User: The target is a DUF4864 domain-containing protein from Rhodobacterales.

Target sequence: MWKIITLIVFTFCAAQAGASNNDEIKKTIENQIAAFKLNDFETAFSFATPFLKEKFGSAENFGQMVRNGYPMVWRPAKVIFLQSERYQHGHAQVVQIVDKNGKSHYLRYYMMEFDGSWHIGGVEFLRASDFSV

Starting nanobody, numbered sequentially: QVQLVESGGGLVQAGGSLRLSCAASESATNILPMGWFRQAPGPEREFVATISRSSRNIYYRNSVKGRFTISRDNAKNTVYLQMNNMKPEDTAVYYCAADLDGNKNPWQVPLYWGQGTQVTVSS

Expert: All structures here are computed, and whether a mutation helps or hurts binding is a prediction that no measurement has confirmed.

User: What does W107F do in the nanobody's CDR3?

Expert: It is predicted to destabilize the complex. W107 fills a hydrophobic pocket lined by the target's F36, L52, F62, M65, V66, Y70, V73 and V123. Phenylalanine keeps the backbone hydrogen bond to V123 but no longer reaches F36, L52, V66 or V73, and the binder's neighboring N105 and P106 lose hydrogen bonds. In this design, the smaller ring seems to seat the loop less well.

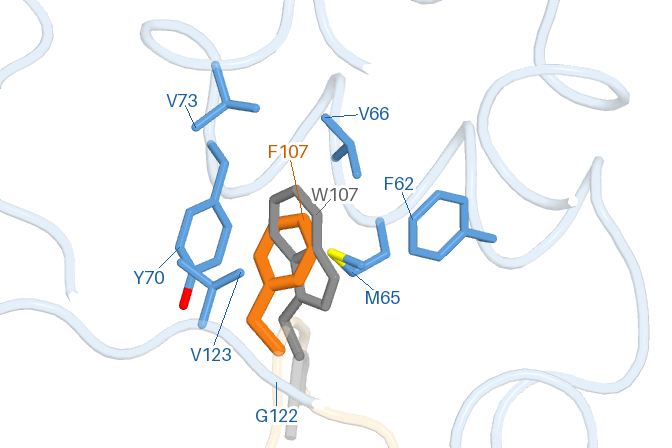
W107F near target F62, M65, Y70 and V123, with the old side chain gray, the new one orange and target residues blue. Throughout, dashed lines are the polar contacts of just the one model drawn; the discussion ignores those that don't recur across predictions.

User: What about S52I/Q108D?

Expert: This mutant ranks far worse than the reference, still the starting design, and has no reliable pose. S52 in CDR2 rested against target E54, while Q108 in CDR3 lay on target G122 and hydrogen-bonded to K55 through its backbone. Isoleucine adds bulk and aspartate adds charge, but their effects cannot be separated.

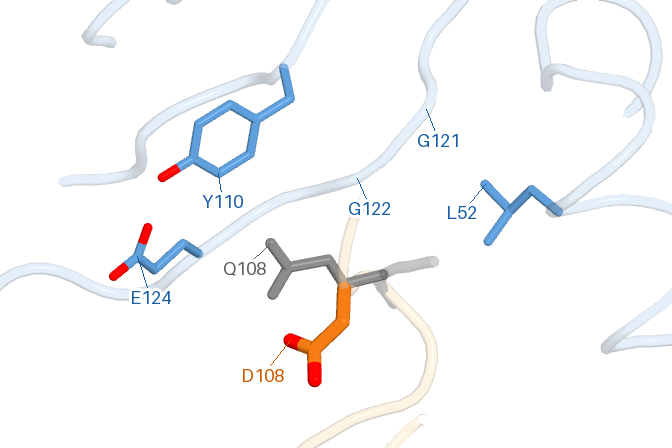
Q108D with target L52, G121, G122 and E124.

User: How does L111I fare?

Expert: The predicted effect is strongly negative. Like leucine, isoleucine at this CDR3 position touches target F51 and M112. However, the binder's V109 loses its backbone hydrogen bond to target G121, and S52 leaves target E54. Branching closer to the backbone may shift the loop, though the contacts hardly account for so large a drop.

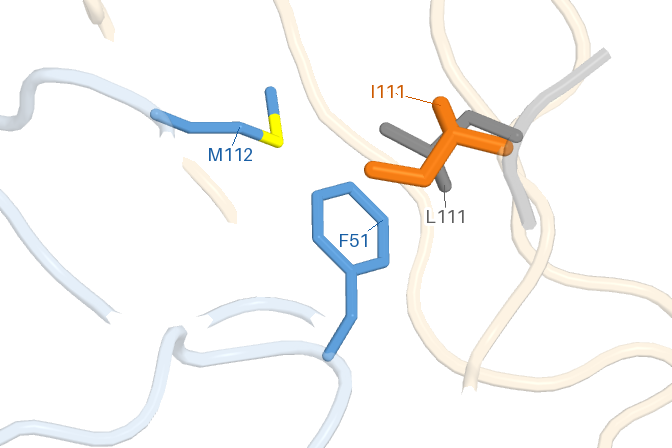
L111I beside target F51 and M112.

User: And S54D in CDR2?

Expert: It ranks about level with the reference, which stays unchanged. Neither serine nor aspartate holds a steady contact with the target. Elsewhere, the backbone of binder P43 gains a hydrogen bond to target R86, while binder E44 comes near the like-charged target E113.

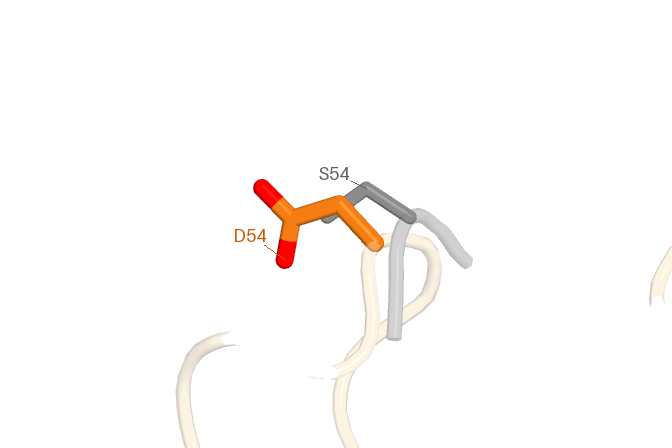
S54D, with no target residue close enough to draw.

User: What happens with S52T?

Expert: The mutation is predicted to destabilize the complex greatly. Threonine lies against target E54 as serine did, but the backbone bond between binder V109 and target G121 disappears. There may be little room for a branched side chain here, although the local contact shows no cause.

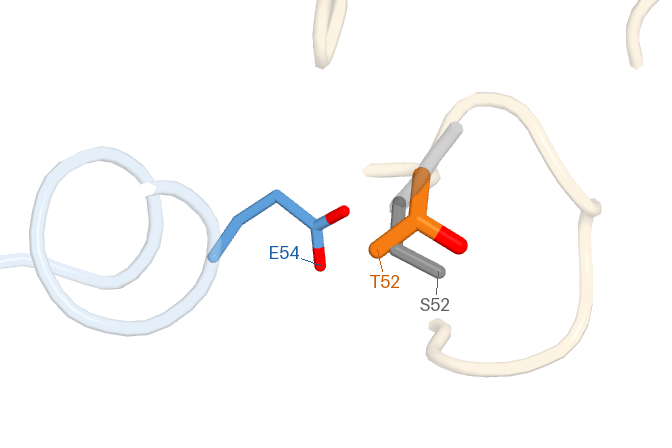
S52T next to target E54.

User: What is predicted for S52R/V109F?

Expert: A large negative effect, with no dependable pose. Besides replacing the small serine beside target E54, this mutant changes V109 in CDR3, which nestled among target F51, L52 and K55 and paired its backbone with G121. Both new side chains are much bigger, so either could crowd the interface.

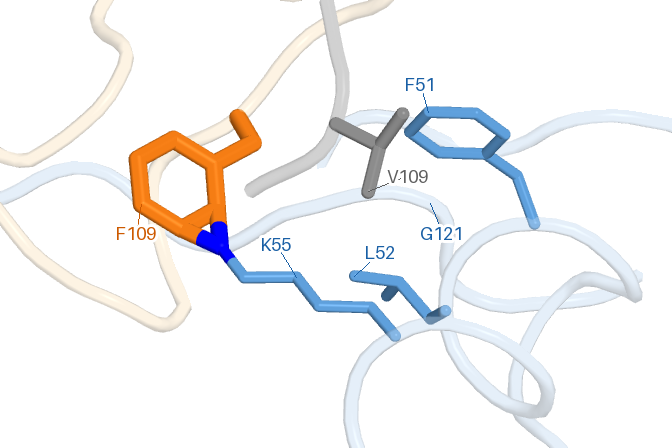
V109F with target F51, L52, K55 and G121.

User: How does L111E compare?

Expert: It ranks far worse, and the binder cannot be placed with confidence. Leucine covered the nonpolar target residues F51 and M112. A carboxylate there would probably have to shed water without finding a compensating partner.

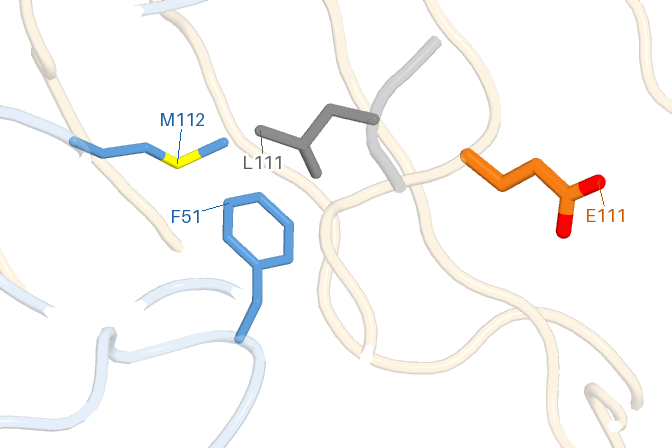
L111E with target F51 and M112.

User: What does N105P do?

Expert: The predicted effect is negative. N105 in CDR3 hydrogen-bonded to target Y70 and the backbone of V123, and through its own backbone to K55. Proline, with no amide side chain and a constrained backbone, only grazes K55. The binder's P106 and Q108 also lose their bonds to K55. New links from binder D99 to target K55 and from binder P43 to target R86 apparently do not make up for this.

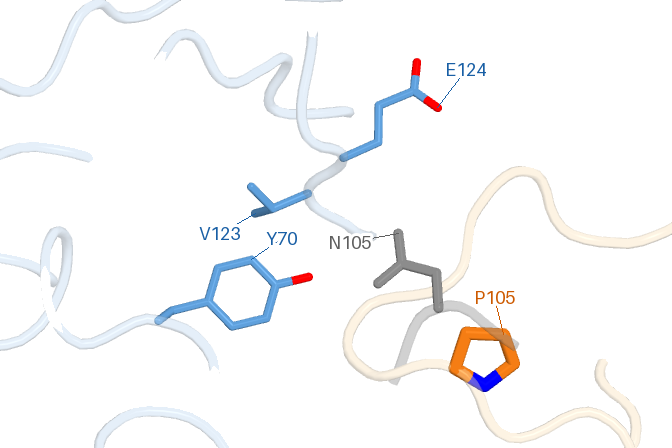
N105P near target Y70, V123 and E124.

User: And I51K in CDR2?

Expert: That mutant ranks worse. Neither side chain steadily touches the target, and the only contact lost is between binder Q108 and target G122, which explains little. This position usually faces into a nanobody's core, so lysine may disturb the binder itself.

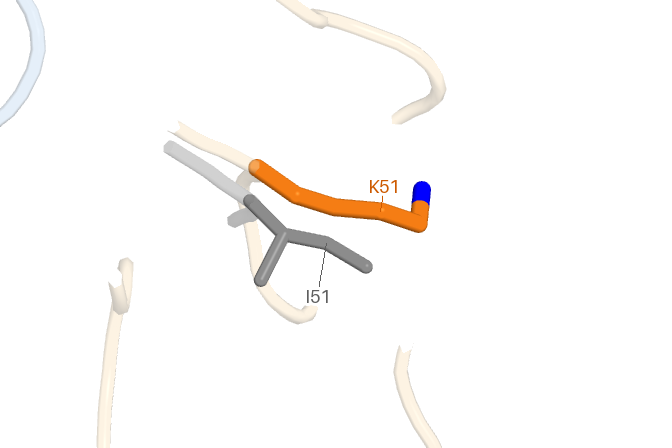
I51K, with no target residue within drawing range.

User: What about V109Y?

Expert: It is predicted to destabilize the complex severely, leaving no trustworthy pose. Valine fitted between target F51, L52 and K55, and a tyrosine ring is probably too large for that space. This agrees with the earlier double mutant carrying phenylalanine here.

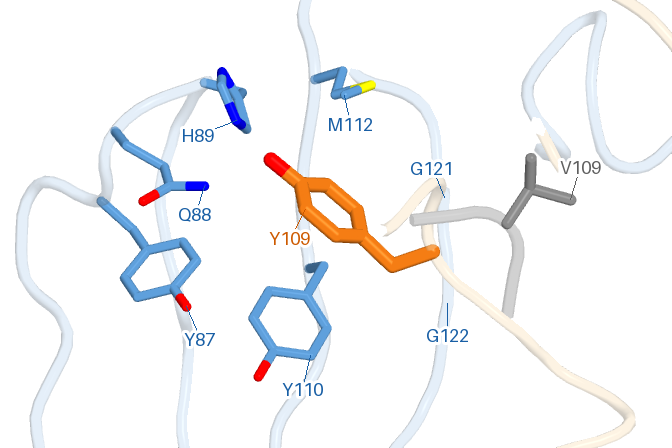
V109Y with target H89, Y110, M112, G121 and G122.

User: How does Y59H come out?

Expert: The predicted effect is essentially neutral, so the mutation is not kept. At this CDR2 position, histidine rests on target P50 just as tyrosine does. Either flat ring seems adequate against the proline.

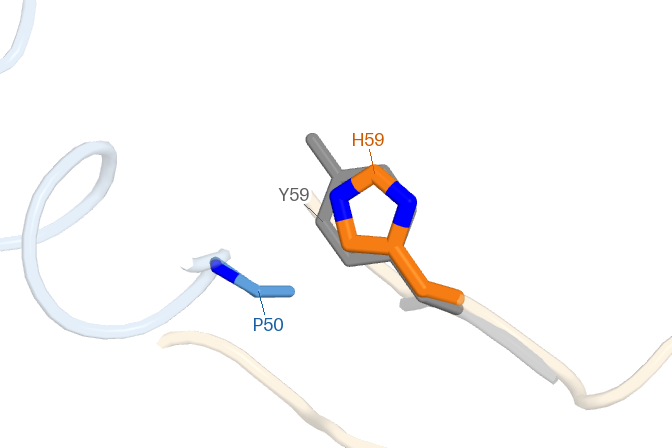
Y59H against target P50.

User: What does M34S/P106L do?

Expert: It ranks far worse and yields no convincing pose. M34 in CDR1 only brushed target F51, while P106 in CDR3 lay against target M65 and offered its backbone to K55. Serine could leave a cavity within the nanobody, and leucine could loosen the turn before binder W107, but neither can be singled out.

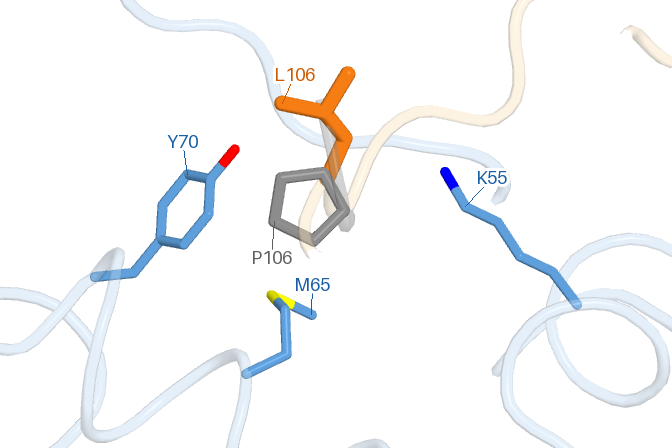
P106L with target K55, M65 and Y70.

User: And P33A in CDR1?

Expert: It is predicted to stabilize the complex and becomes the new reference. Proline had no steady target contact, whereas alanine sits against target F51 and E54. Removing the ring may let CDR1 settle closer to that helix. Binder S52 gives up its contact with E54, so that contact appears dispensable.

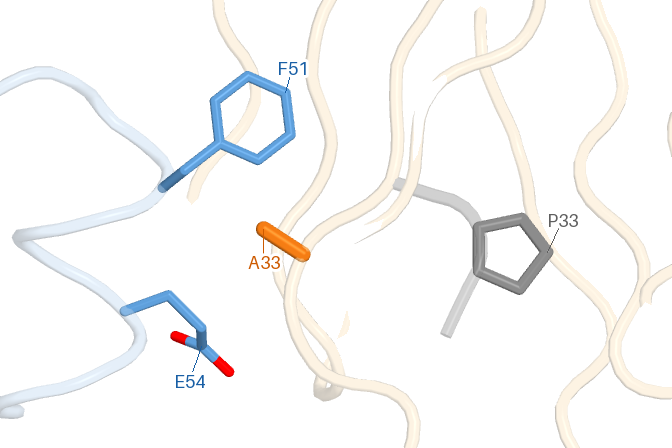
P33A near target F51 and E54, with the old binder laid onto the new pose.

User: With P33A in place, what does L111M do?

Expert: The mutant ranks worse. Methionine still meets target F51 but loses M112. Given the isoleucine and glutamate results, this site seems to need leucine's particular shape as well as its nonpolar character.

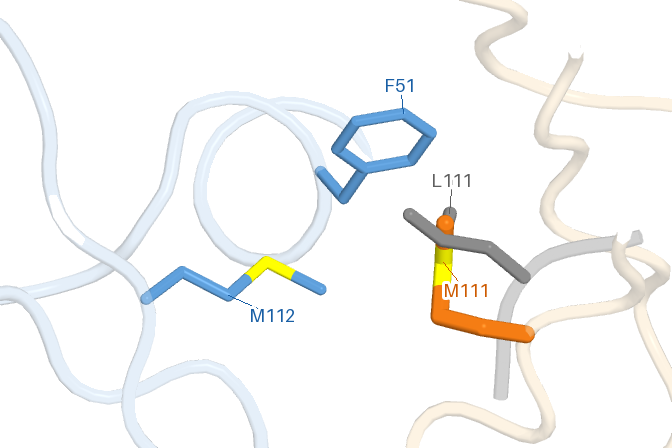
L111M with target F51 and M112.

User: What about W107F on this reference?

Expert: Here it ranks about the same, and tryptophan stays. Phenylalanine again misses target F36 and V73, but this time keeps L52 and V66. Binder T50 gains contact with target P50, and binder P106 with target F56, while hydrogen bonds from binder N105 and P106 to target K55 and from binder N62 to target D115 are lost. The cost of the smaller ring thus seems to depend on the rest of the binder.

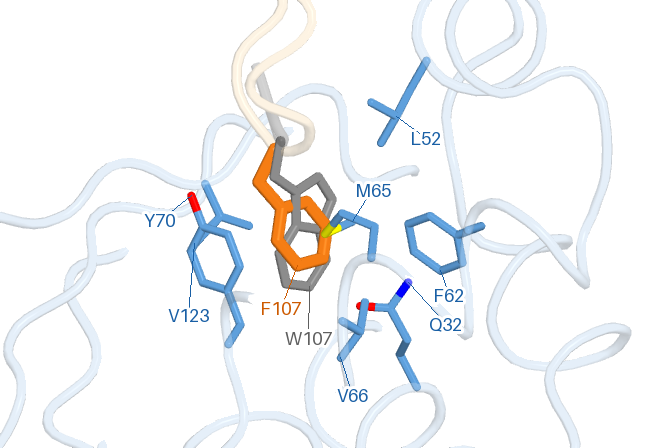
W107F among target L52, F62, M65, V66, Y70 and V123.

User: How does S54D/D99Q fare?

Expert: The predicted effect is positive, and both mutations join the reference. Binder position 54 still has no steady contact. In CDR3, D99 only skimmed target F51 and K55, whereas Q99 hydrogen-bonds to the backbone of F51 and lies against F51 and E54. A longer, neutral amide plausibly suits a spot beside the acidic E54. Since S54D alone was neutral on the starting design, D99Q is the likelier cause, though it has no single mutant to confirm that.

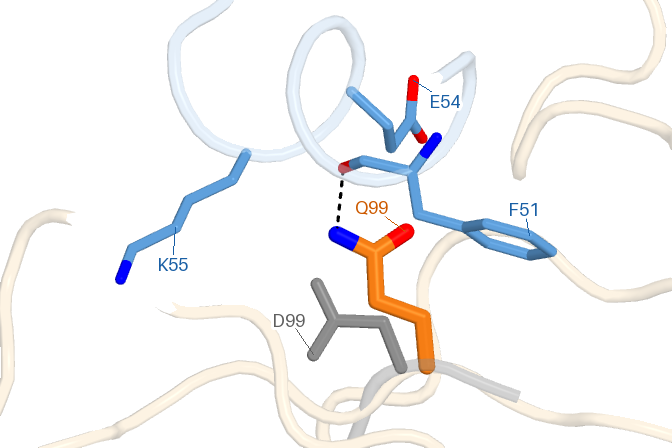
D99Q with target F51, E54 and K55.

User: What does P110E do in CDR3?

Expert: It ranks better and is carried forward. Neither proline nor glutamate makes a steady target contact, but the binder's nearby Q108 gains a hydrogen bond to target E124. The benefit is probably indirect, perhaps because the backbone can adjust once the proline is gone.

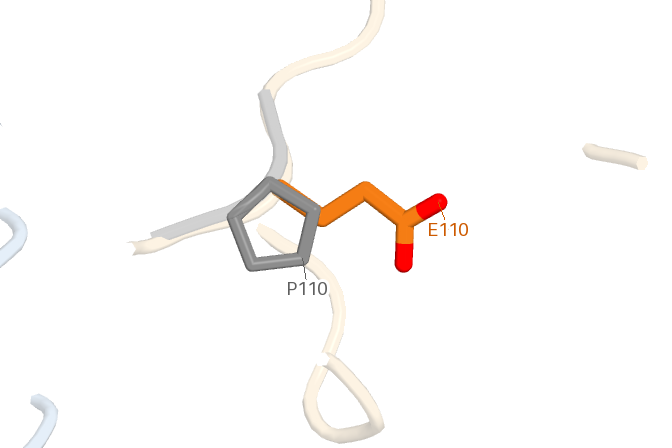
P110E, with no target residue near enough to show.

User: And Q99Y/W107Y?

Expert: The pair is predicted to destabilize the complex substantially and is not kept. Binder Y99 still touches target F51 but loses the hydrogen bond to its backbone and the contact with E54. Binder Y107 gains a hydrogen bond to target Q32 but falls short of F36 and V73. Binder A33 and R53 also let go of target E54, although N57 picks up a bond to it, and binder Q108 loses target E124. Both sites change, so neither mutation can take the blame alone.

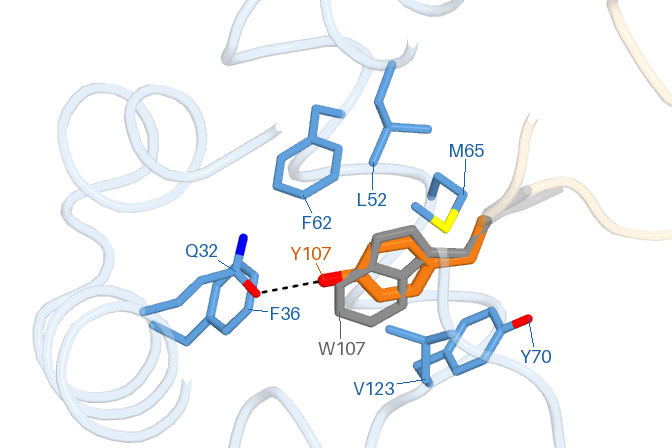
W107Y among target Q32, F36, L52, F62, M65, Y70 and V123.

User: Which design is best overall?

Expert: The one carrying P33A/S54D/D99Q/P110E, which ranks far better than the start and has a confidently predicted interface.

Its sequence is: QVQLVESGGGLVQAGGSLRLSCAASESATNILAMGWFRQAPGPEREFVATISRDSRNIYYRNSVKGRFTISRDNAKNTVYLQMNNMKPEDTAVYYCAAQLDGNKNPWQVELYWGQGTQVTVSS

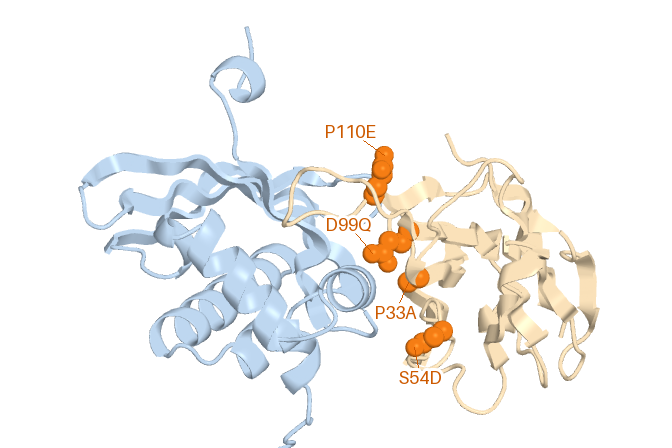
The final complex, with the target pale blue, the binder pale orange and the side chains that differ from the start as orange spheres.

User: What does this target want from a binder?

Expert: The predictions favor a closely fitted CDR3 on a largely hydrophobic surface. Binder position 107 wants a large aromatic for the pocket around target F62, M65, Y70 and V123. Tryptophan reaches furthest, while phenylalanine at best matches it. Position 109 favors a compact valine among target F51, L52 and K55, and position 111 favors leucine across target F51 and M112. The binder's framework residues F37, F47 and W113 extend this cover over target M112, F114 and H89, though no mutant probes them.

Around that core, the predictions favor asparagine at binder position 105 to bond with target Y70, and a loop backbone that presents hydrogen-bond acceptors to target K55. Beside target F51 and E54, they favor a small alanine at binder position 33 and probably glutamine at 99. Glutamate ranks above proline at 110, apparently indirectly, while aspartate at 54 and histidine at 59 make little difference alone.

The changes to avoid in the binder, by these predictions, are aromatic bulk at 109, proline at 105, lysine at 51, and isoleucine, methionine or glutamate at 111. Every mutant that enlarges S52 also ranks far worse, even the one that adds only a methyl group.